The starting design is a 73-residue minibinder that lays two helices against its target, a DNA-binding MarR family transcriptional regulator from Actinoplanes.

Target: MTTEQREAEEPRWLDKEETATWLAMIKMITRLPAALDADLQHNSGLSFFEYQVLAGLSMQPDRRRRMSDLAEFSACSLSRLSHTARRLESKGWLYREPDPTDGRYTLAVLTDAGWDKVVATAPGHVAGVRRLLIDALTPTQYKQLRQISERVNDAIGNEPCAGHAKPTVC

Starting design: GEQLRQNLAYALEDYQRLVEDAAGNLQLFLSSLKPGNKEAAEEAYDFFSKHFELLEKHYIERVERIIEADRNQ

The binder's first helix runs from the target's basic Arg80 and Arg87 to a hydrophobic patch around its Trp22 and Ile26. The connecting loop meets the target's Trp13, and the second helix returns across its Lys27 and Arg31. Nothing here is measured: every structure and effect on binding is a model's prediction.

Each variant alters the template, the best design so far. Changed residues are always the binder's.

## Variant 1

Glu13 pairs with the target's Arg87 and hydrogen-bonds to its His83, Phe29 covers the hydrophobic patch, and Phe47 lies against the target's Lys27 and Arg31. Does changing Glu13 to Gln, Phe29 to Met and Phe47 to Leu reduce affinity?

Prediction: Yes, sharply. The binder has no reliable modelled placement. Losing a charge and both rings probably removes too much, though no single change can be blamed.

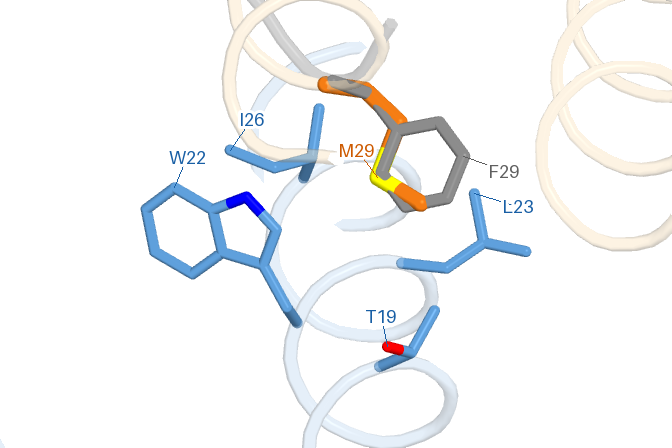
Phe29 to Met by the target's Thr19, Trp22, Leu23 and Ile26, with the old side chain gray, the new orange and target residues blue. The close-ups each come from a single predicted structure, whose polar contacts are dashed; the description keeps to bonds found in a majority of the models.

## Variant 2

Asn7 has no lasting contact, Arg17 sits against the target's like-charged Arg80, and Lys34 rests on its Trp13. With Asn7 to Leu, Arg17 to Tyr and Lys34 to Pro, does the binder become less sticky?

Prediction: No, about equally sticky. Tyr17 and Pro34 keep the same partners, and Leu7 finds none. Binder Asp21 pairs with the target's Arg80, but binder Asp14 nears its Glu50, so the effects may cancel.

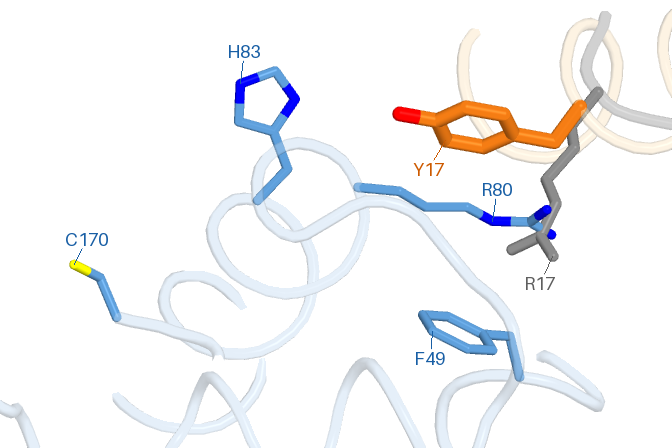
Arg17 to Tyr by the target's Phe49, Arg80 and His83.

## Variant 3

Ala44 grazes the target's Leu23, and His58 its Ala38. Would Ala44 to His with His58 to Phe raise or lower binding?

Prediction: Lower it, most likely. Phe58 settles against Ala38, but His44 makes no lasting contact. Histidine may be too bulky there, though neither change is isolated.

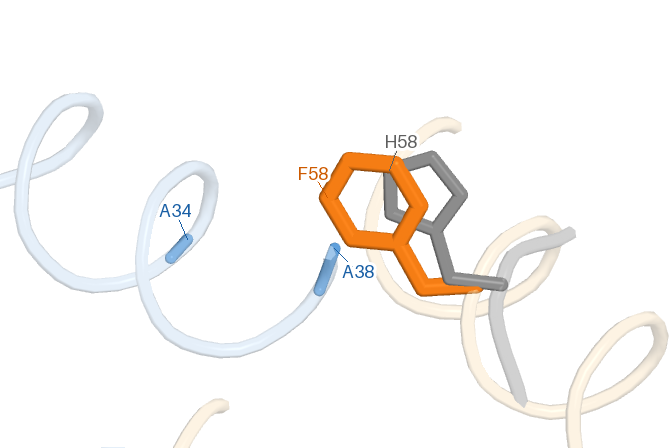
His58 to Phe by the target's Ala34 and Ala38.

## Variant 4

Lys34 rests on the target's Trp13, while Ala41 has no regular partner. Does Lys34 to Pro with Ala41 to Phe reduce affinity?

Prediction: No, it stays about the same. Pro34 keeps the Trp13 contact, neighboring Pro35 loses it, and Phe41 finds nothing to bind.

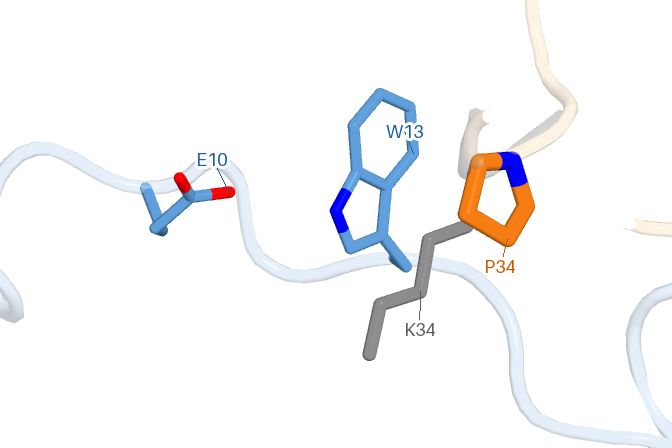
Lys34 to Pro by the target's Glu10 and Trp13.

## Variant 5

Leu54 makes no consistent target contact. With Leu54 to Gln, is the binder less sticky?

Prediction: No, much the same. Gln54 also stays uninvolved. Binder Asp21 pairs with the target's Arg80 and binder Tyr10 hydrogen-bonds to its Ser90, without evident benefit.

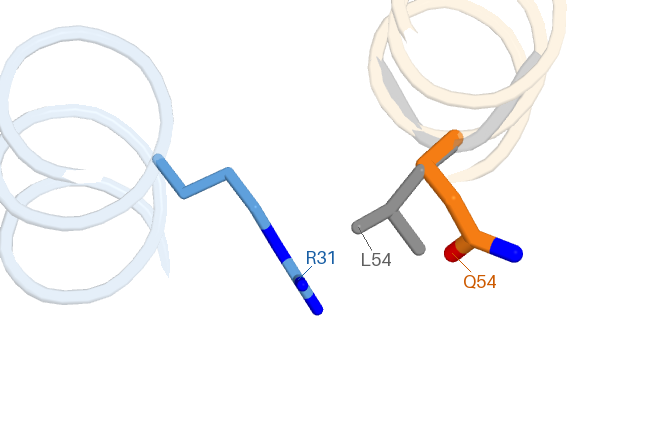
Leu54 to Gln by the target's Arg31.

## Variant 6

Arg17 still faces the target's Arg80. Would Arg17 to Tyr alone raise or lower binding?

Prediction: Raise it, most likely, and this becomes the template. Tyr17 lies against Arg80, which also pairs with binder Asp21. A neutral ring plausibly keeps the contact while removing repulsion. Variant 2's other changes may have masked that benefit.

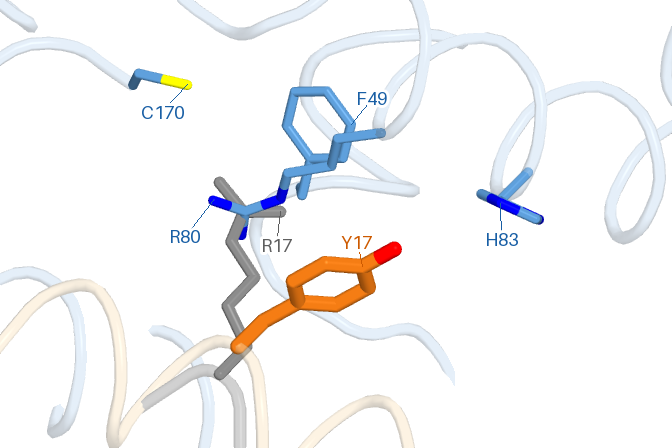
Arg17 to Tyr beside the target's Arg80 and His83.

## Variant 7

Tyr10 leans on the target's Arg87, Glu43 touches its Leu23 and pairs with its Lys27, and Arg62 hydrogen-bonds to its Gln41. Does Tyr10 to Asp, Glu43 to Asp and Arg62 to Trp reduce affinity?

Prediction: Yes, it does. Asp10 and Trp62 keep their partners, and Trp62 adds the target's Gly45. But Asp43 loses the salt bridge, probably being too short, and binder Asp14 loses its hydrogen bond to Gln41.

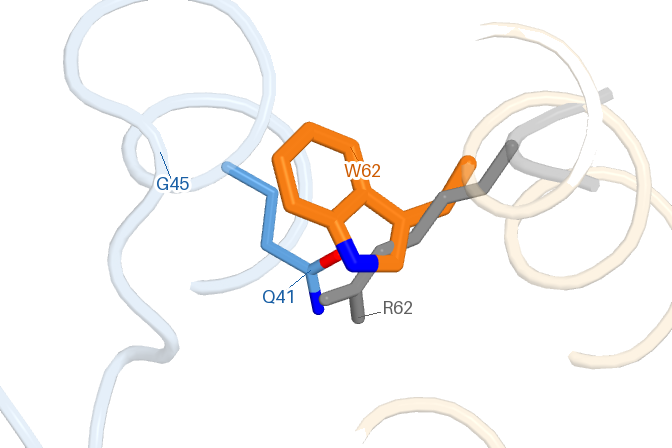
Arg62 to Trp by the target's Gln41 and Gly45.

## Variant 8

Leu18 nestles against the target's Ala34 and Asp37, and Lys34 against its Trp13. With Leu18 to Gln and Lys34 to Pro, is the binder less sticky?

Prediction: Yes, less sticky. Pro34 keeps its contact, while Gln18 trades nonpolar packing for a hydrogen bond to Asp37. That is probably a poor exchange, since burying an amide means stripping away its water.

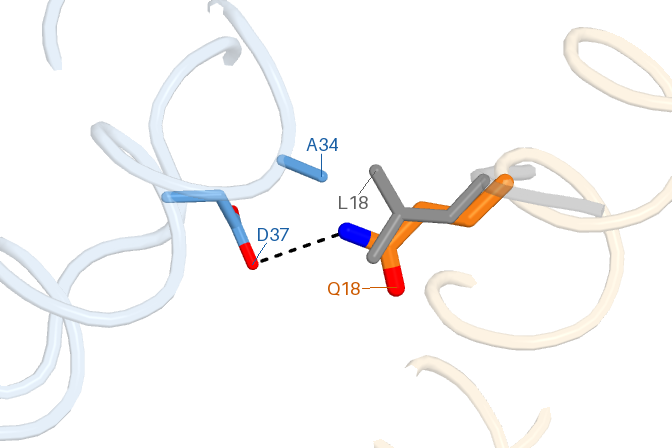
Leu18 to Gln by the target's Ala34 and Asp37.

## Variant 9

Tyr17 meets the target's Arg80, Leu18 its Ala34 and Asp37, and Leu55 just reaches that alanine. Would Tyr17 to Val, Leu18 to Met and Leu55 to Asn raise or lower binding?

Prediction: Lower it, most likely. All keep their partners, so their contacts explain little. Binder Asp14 again loses the target's Gln41 and approaches its Glu50, which may contribute.

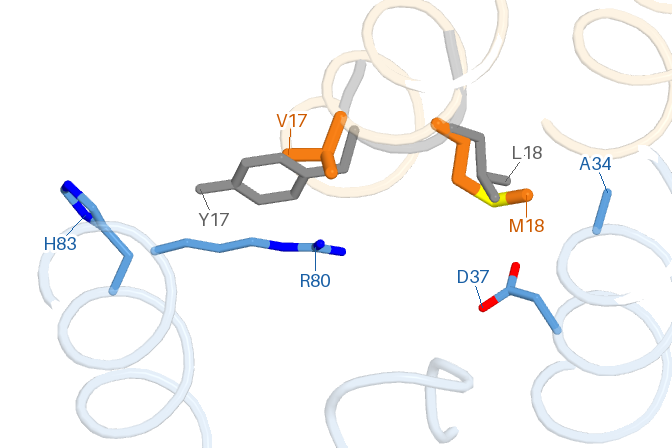
Leu18 to Met and Tyr17 to Val by the target's Ala34, Asp37, Arg80 and His83.

## Variant 10

Gln3 has no regular partner, and His58 brushes the target's Ala38. Does Gln3 to Glu with His58 to Arg reduce affinity?

Prediction: No, it raises it, and both changes enter the template. Arg58 lies against Ala38, perhaps through its longer reach. Glu3 makes no lasting contact, but its share of the gain is unknown.

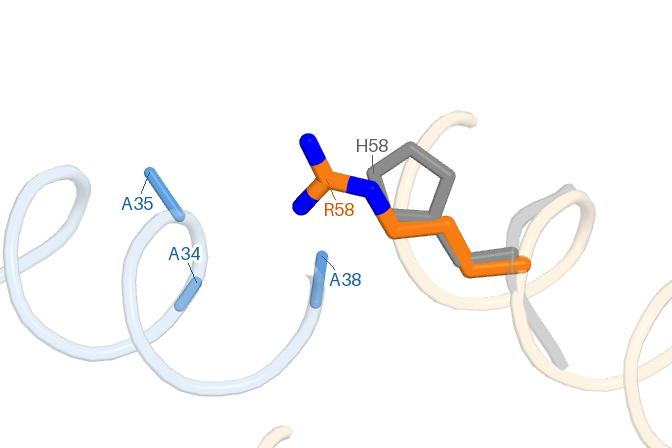
His58 to Arg by the target's Ala34, Ala35 and Ala38.

## Variant 11

Glu13 forms a salt bridge with the target's Arg87, and Arg58 covers its Ala38. With Glu13 to Arg and Arg58 to Lys, is the binder less sticky?

Prediction: Yes, far less. Arg13 hydrogen-bonds to the target's His83, but Arg87 loses its bridges to both position 13 and binder Asp14. Lys58 leaves Ala38. Reversing a charge beside this basic surface is probably costly.

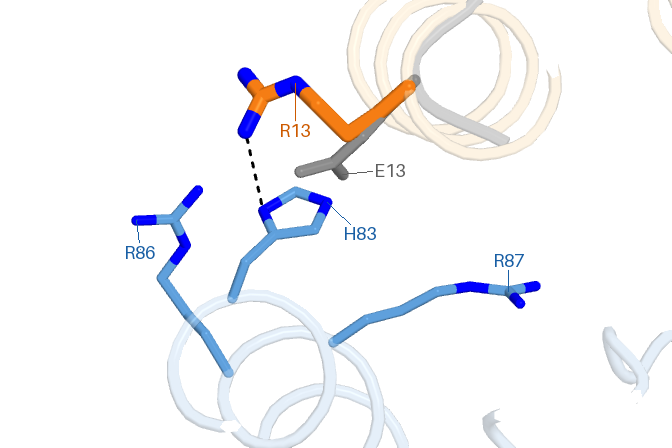
Glu13 to Arg by the target's His83, Arg86 and Arg87.

## Variant 12

Phe47 spans the target's Lys27 and Arg31, while Arg58 meets its Ala38. Would Phe47 to His with Arg58 to Lys raise or lower binding?

Prediction: Lower it, most likely. His47 hydrogen-bonds to Lys27 but leaves Arg31, binder Glu43 loses its bridge to Lys27, and Lys58 only skims Ala38. Either change could be responsible.

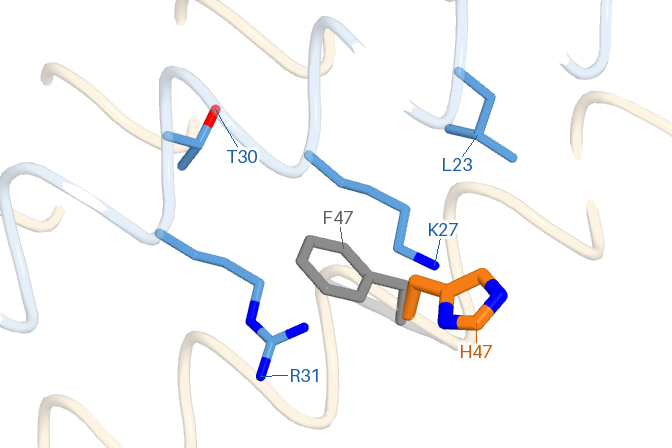
Phe47 to His by the target's Leu23, Lys27, Thr30 and Arg31.

## Variant 13

Tyr10 lies against the target's Arg87, and Lys34 against its Trp13. Does Tyr10 to Asn with Lys34 to Pro reduce affinity?

Prediction: Yes, it falls, although both contacts persist. Pro34 appeared in neutral variants, so suspicion falls on Asn10, which lacks a ring to lay against arginine.

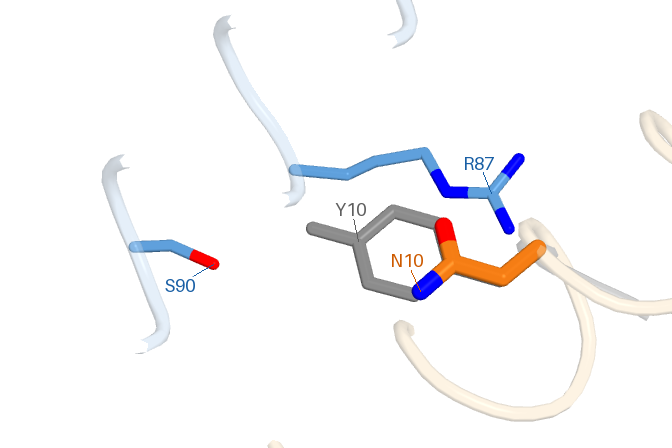
Tyr10 to Asn by the target's Arg87 and Ser90.

## Variant 14

Tyr10 touches the target's Arg87, while Lys38 and Tyr45 lack regular partners. With Tyr10 to Trp, Lys38 to Glu and Tyr45 to Met, is the binder less sticky?

Prediction: No, stickier, and all three join the template. Trp10 reaches the target's Lys91 as well as Arg87, while Glu38 and Met45 stay uninvolved. The larger ring is a plausible cause, though it is not tested alone.

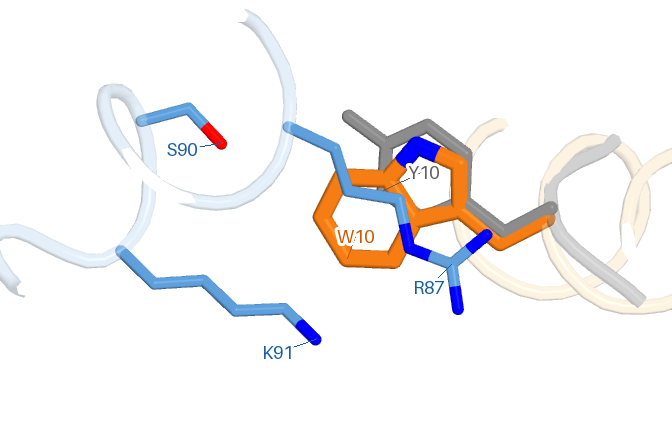
Tyr10 to Trp by the target's Arg87, Ser90 and Lys91.

## Variant 15

Arg58 rests on the target's Ala38. Would Arg58 to Tyr raise or lower binding?

Prediction: Neither; it likely stays about the same, and Arg58 remains. Tyr58 covers Ala38 too, suggesting that contact matters more than charge here.

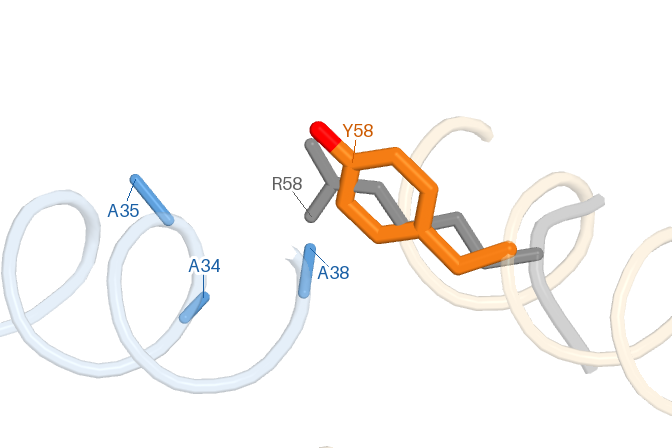
Arg58 to Tyr by the target's Ala34, Ala35 and Ala38.

## Variant 16

Asp14 links the target's Gln41 and Arg87, and Ser32 hydrogen-bonds to its Trp22. Does Asp14 to Glu with Ser32 to His reduce affinity?

Prediction: Yes, greatly. Glu14 abandons both partners for the target's Ser47 and Arg80, nearing its like-charged Glu50, and binder Asp21 loses Arg80. His32 gives up the hydrogen bond. Both sites may need short side chains.

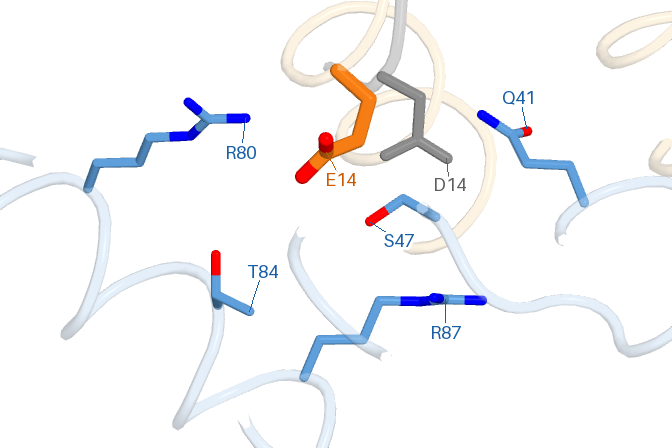
Asp14 to Glu by the target's Gln41, Ser47, Arg80 and Arg87.

## What the target wants

Variant 14 is the best design, predicted to bind far better than the start. It carries Gln3 to Glu, Tyr10 to Trp, Arg17 to Tyr, Lys38 to Glu, Tyr45 to Met and His58 to Arg.

Final design: GEELRQNLAWALEDYQYLVEDAAGNLQLFLSSLKPGNEEAAEEAMDFFSKHFELLEKRYIERVERIIEADRNQ

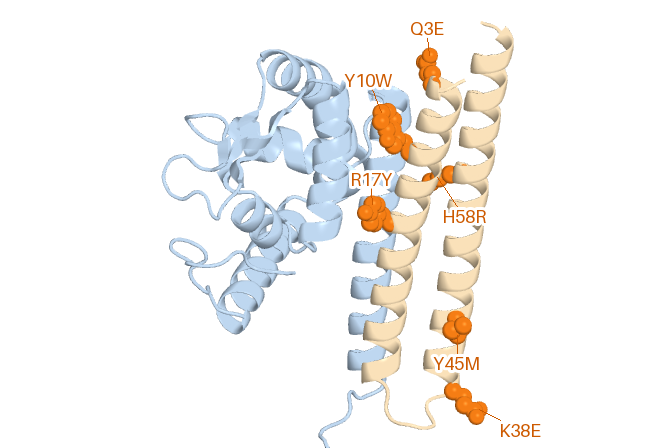
The final complex, with the target pale blue, the binder pale orange and side chains that differ from the start as orange spheres.

Against the target's Arg80, Arg87 and Lys91, the predictions favor rings and acids: binder Trp10 and Tyr17, with Glu13, Asp14 and Asp21 supplying salt bridges. They favor keeping nonpolar Leu18 on the target's Ala34, and arginine or tyrosine at binder position 58 over its Ala38.

Binder Leu28, Phe29 and Phe48 cover the hydrophobic patch, Ser32 hydrogen-bonds at its edge, and Glu43 and Phe47 hold the target's Lys27. Several of these are never changed, and the rest only alongside other changes, so their individual worth is uncertain.

The predictions argue against positive charges facing the target's arginines, smaller replacements for contacting rings, and altered lengths in side chains that already reach their polar partners.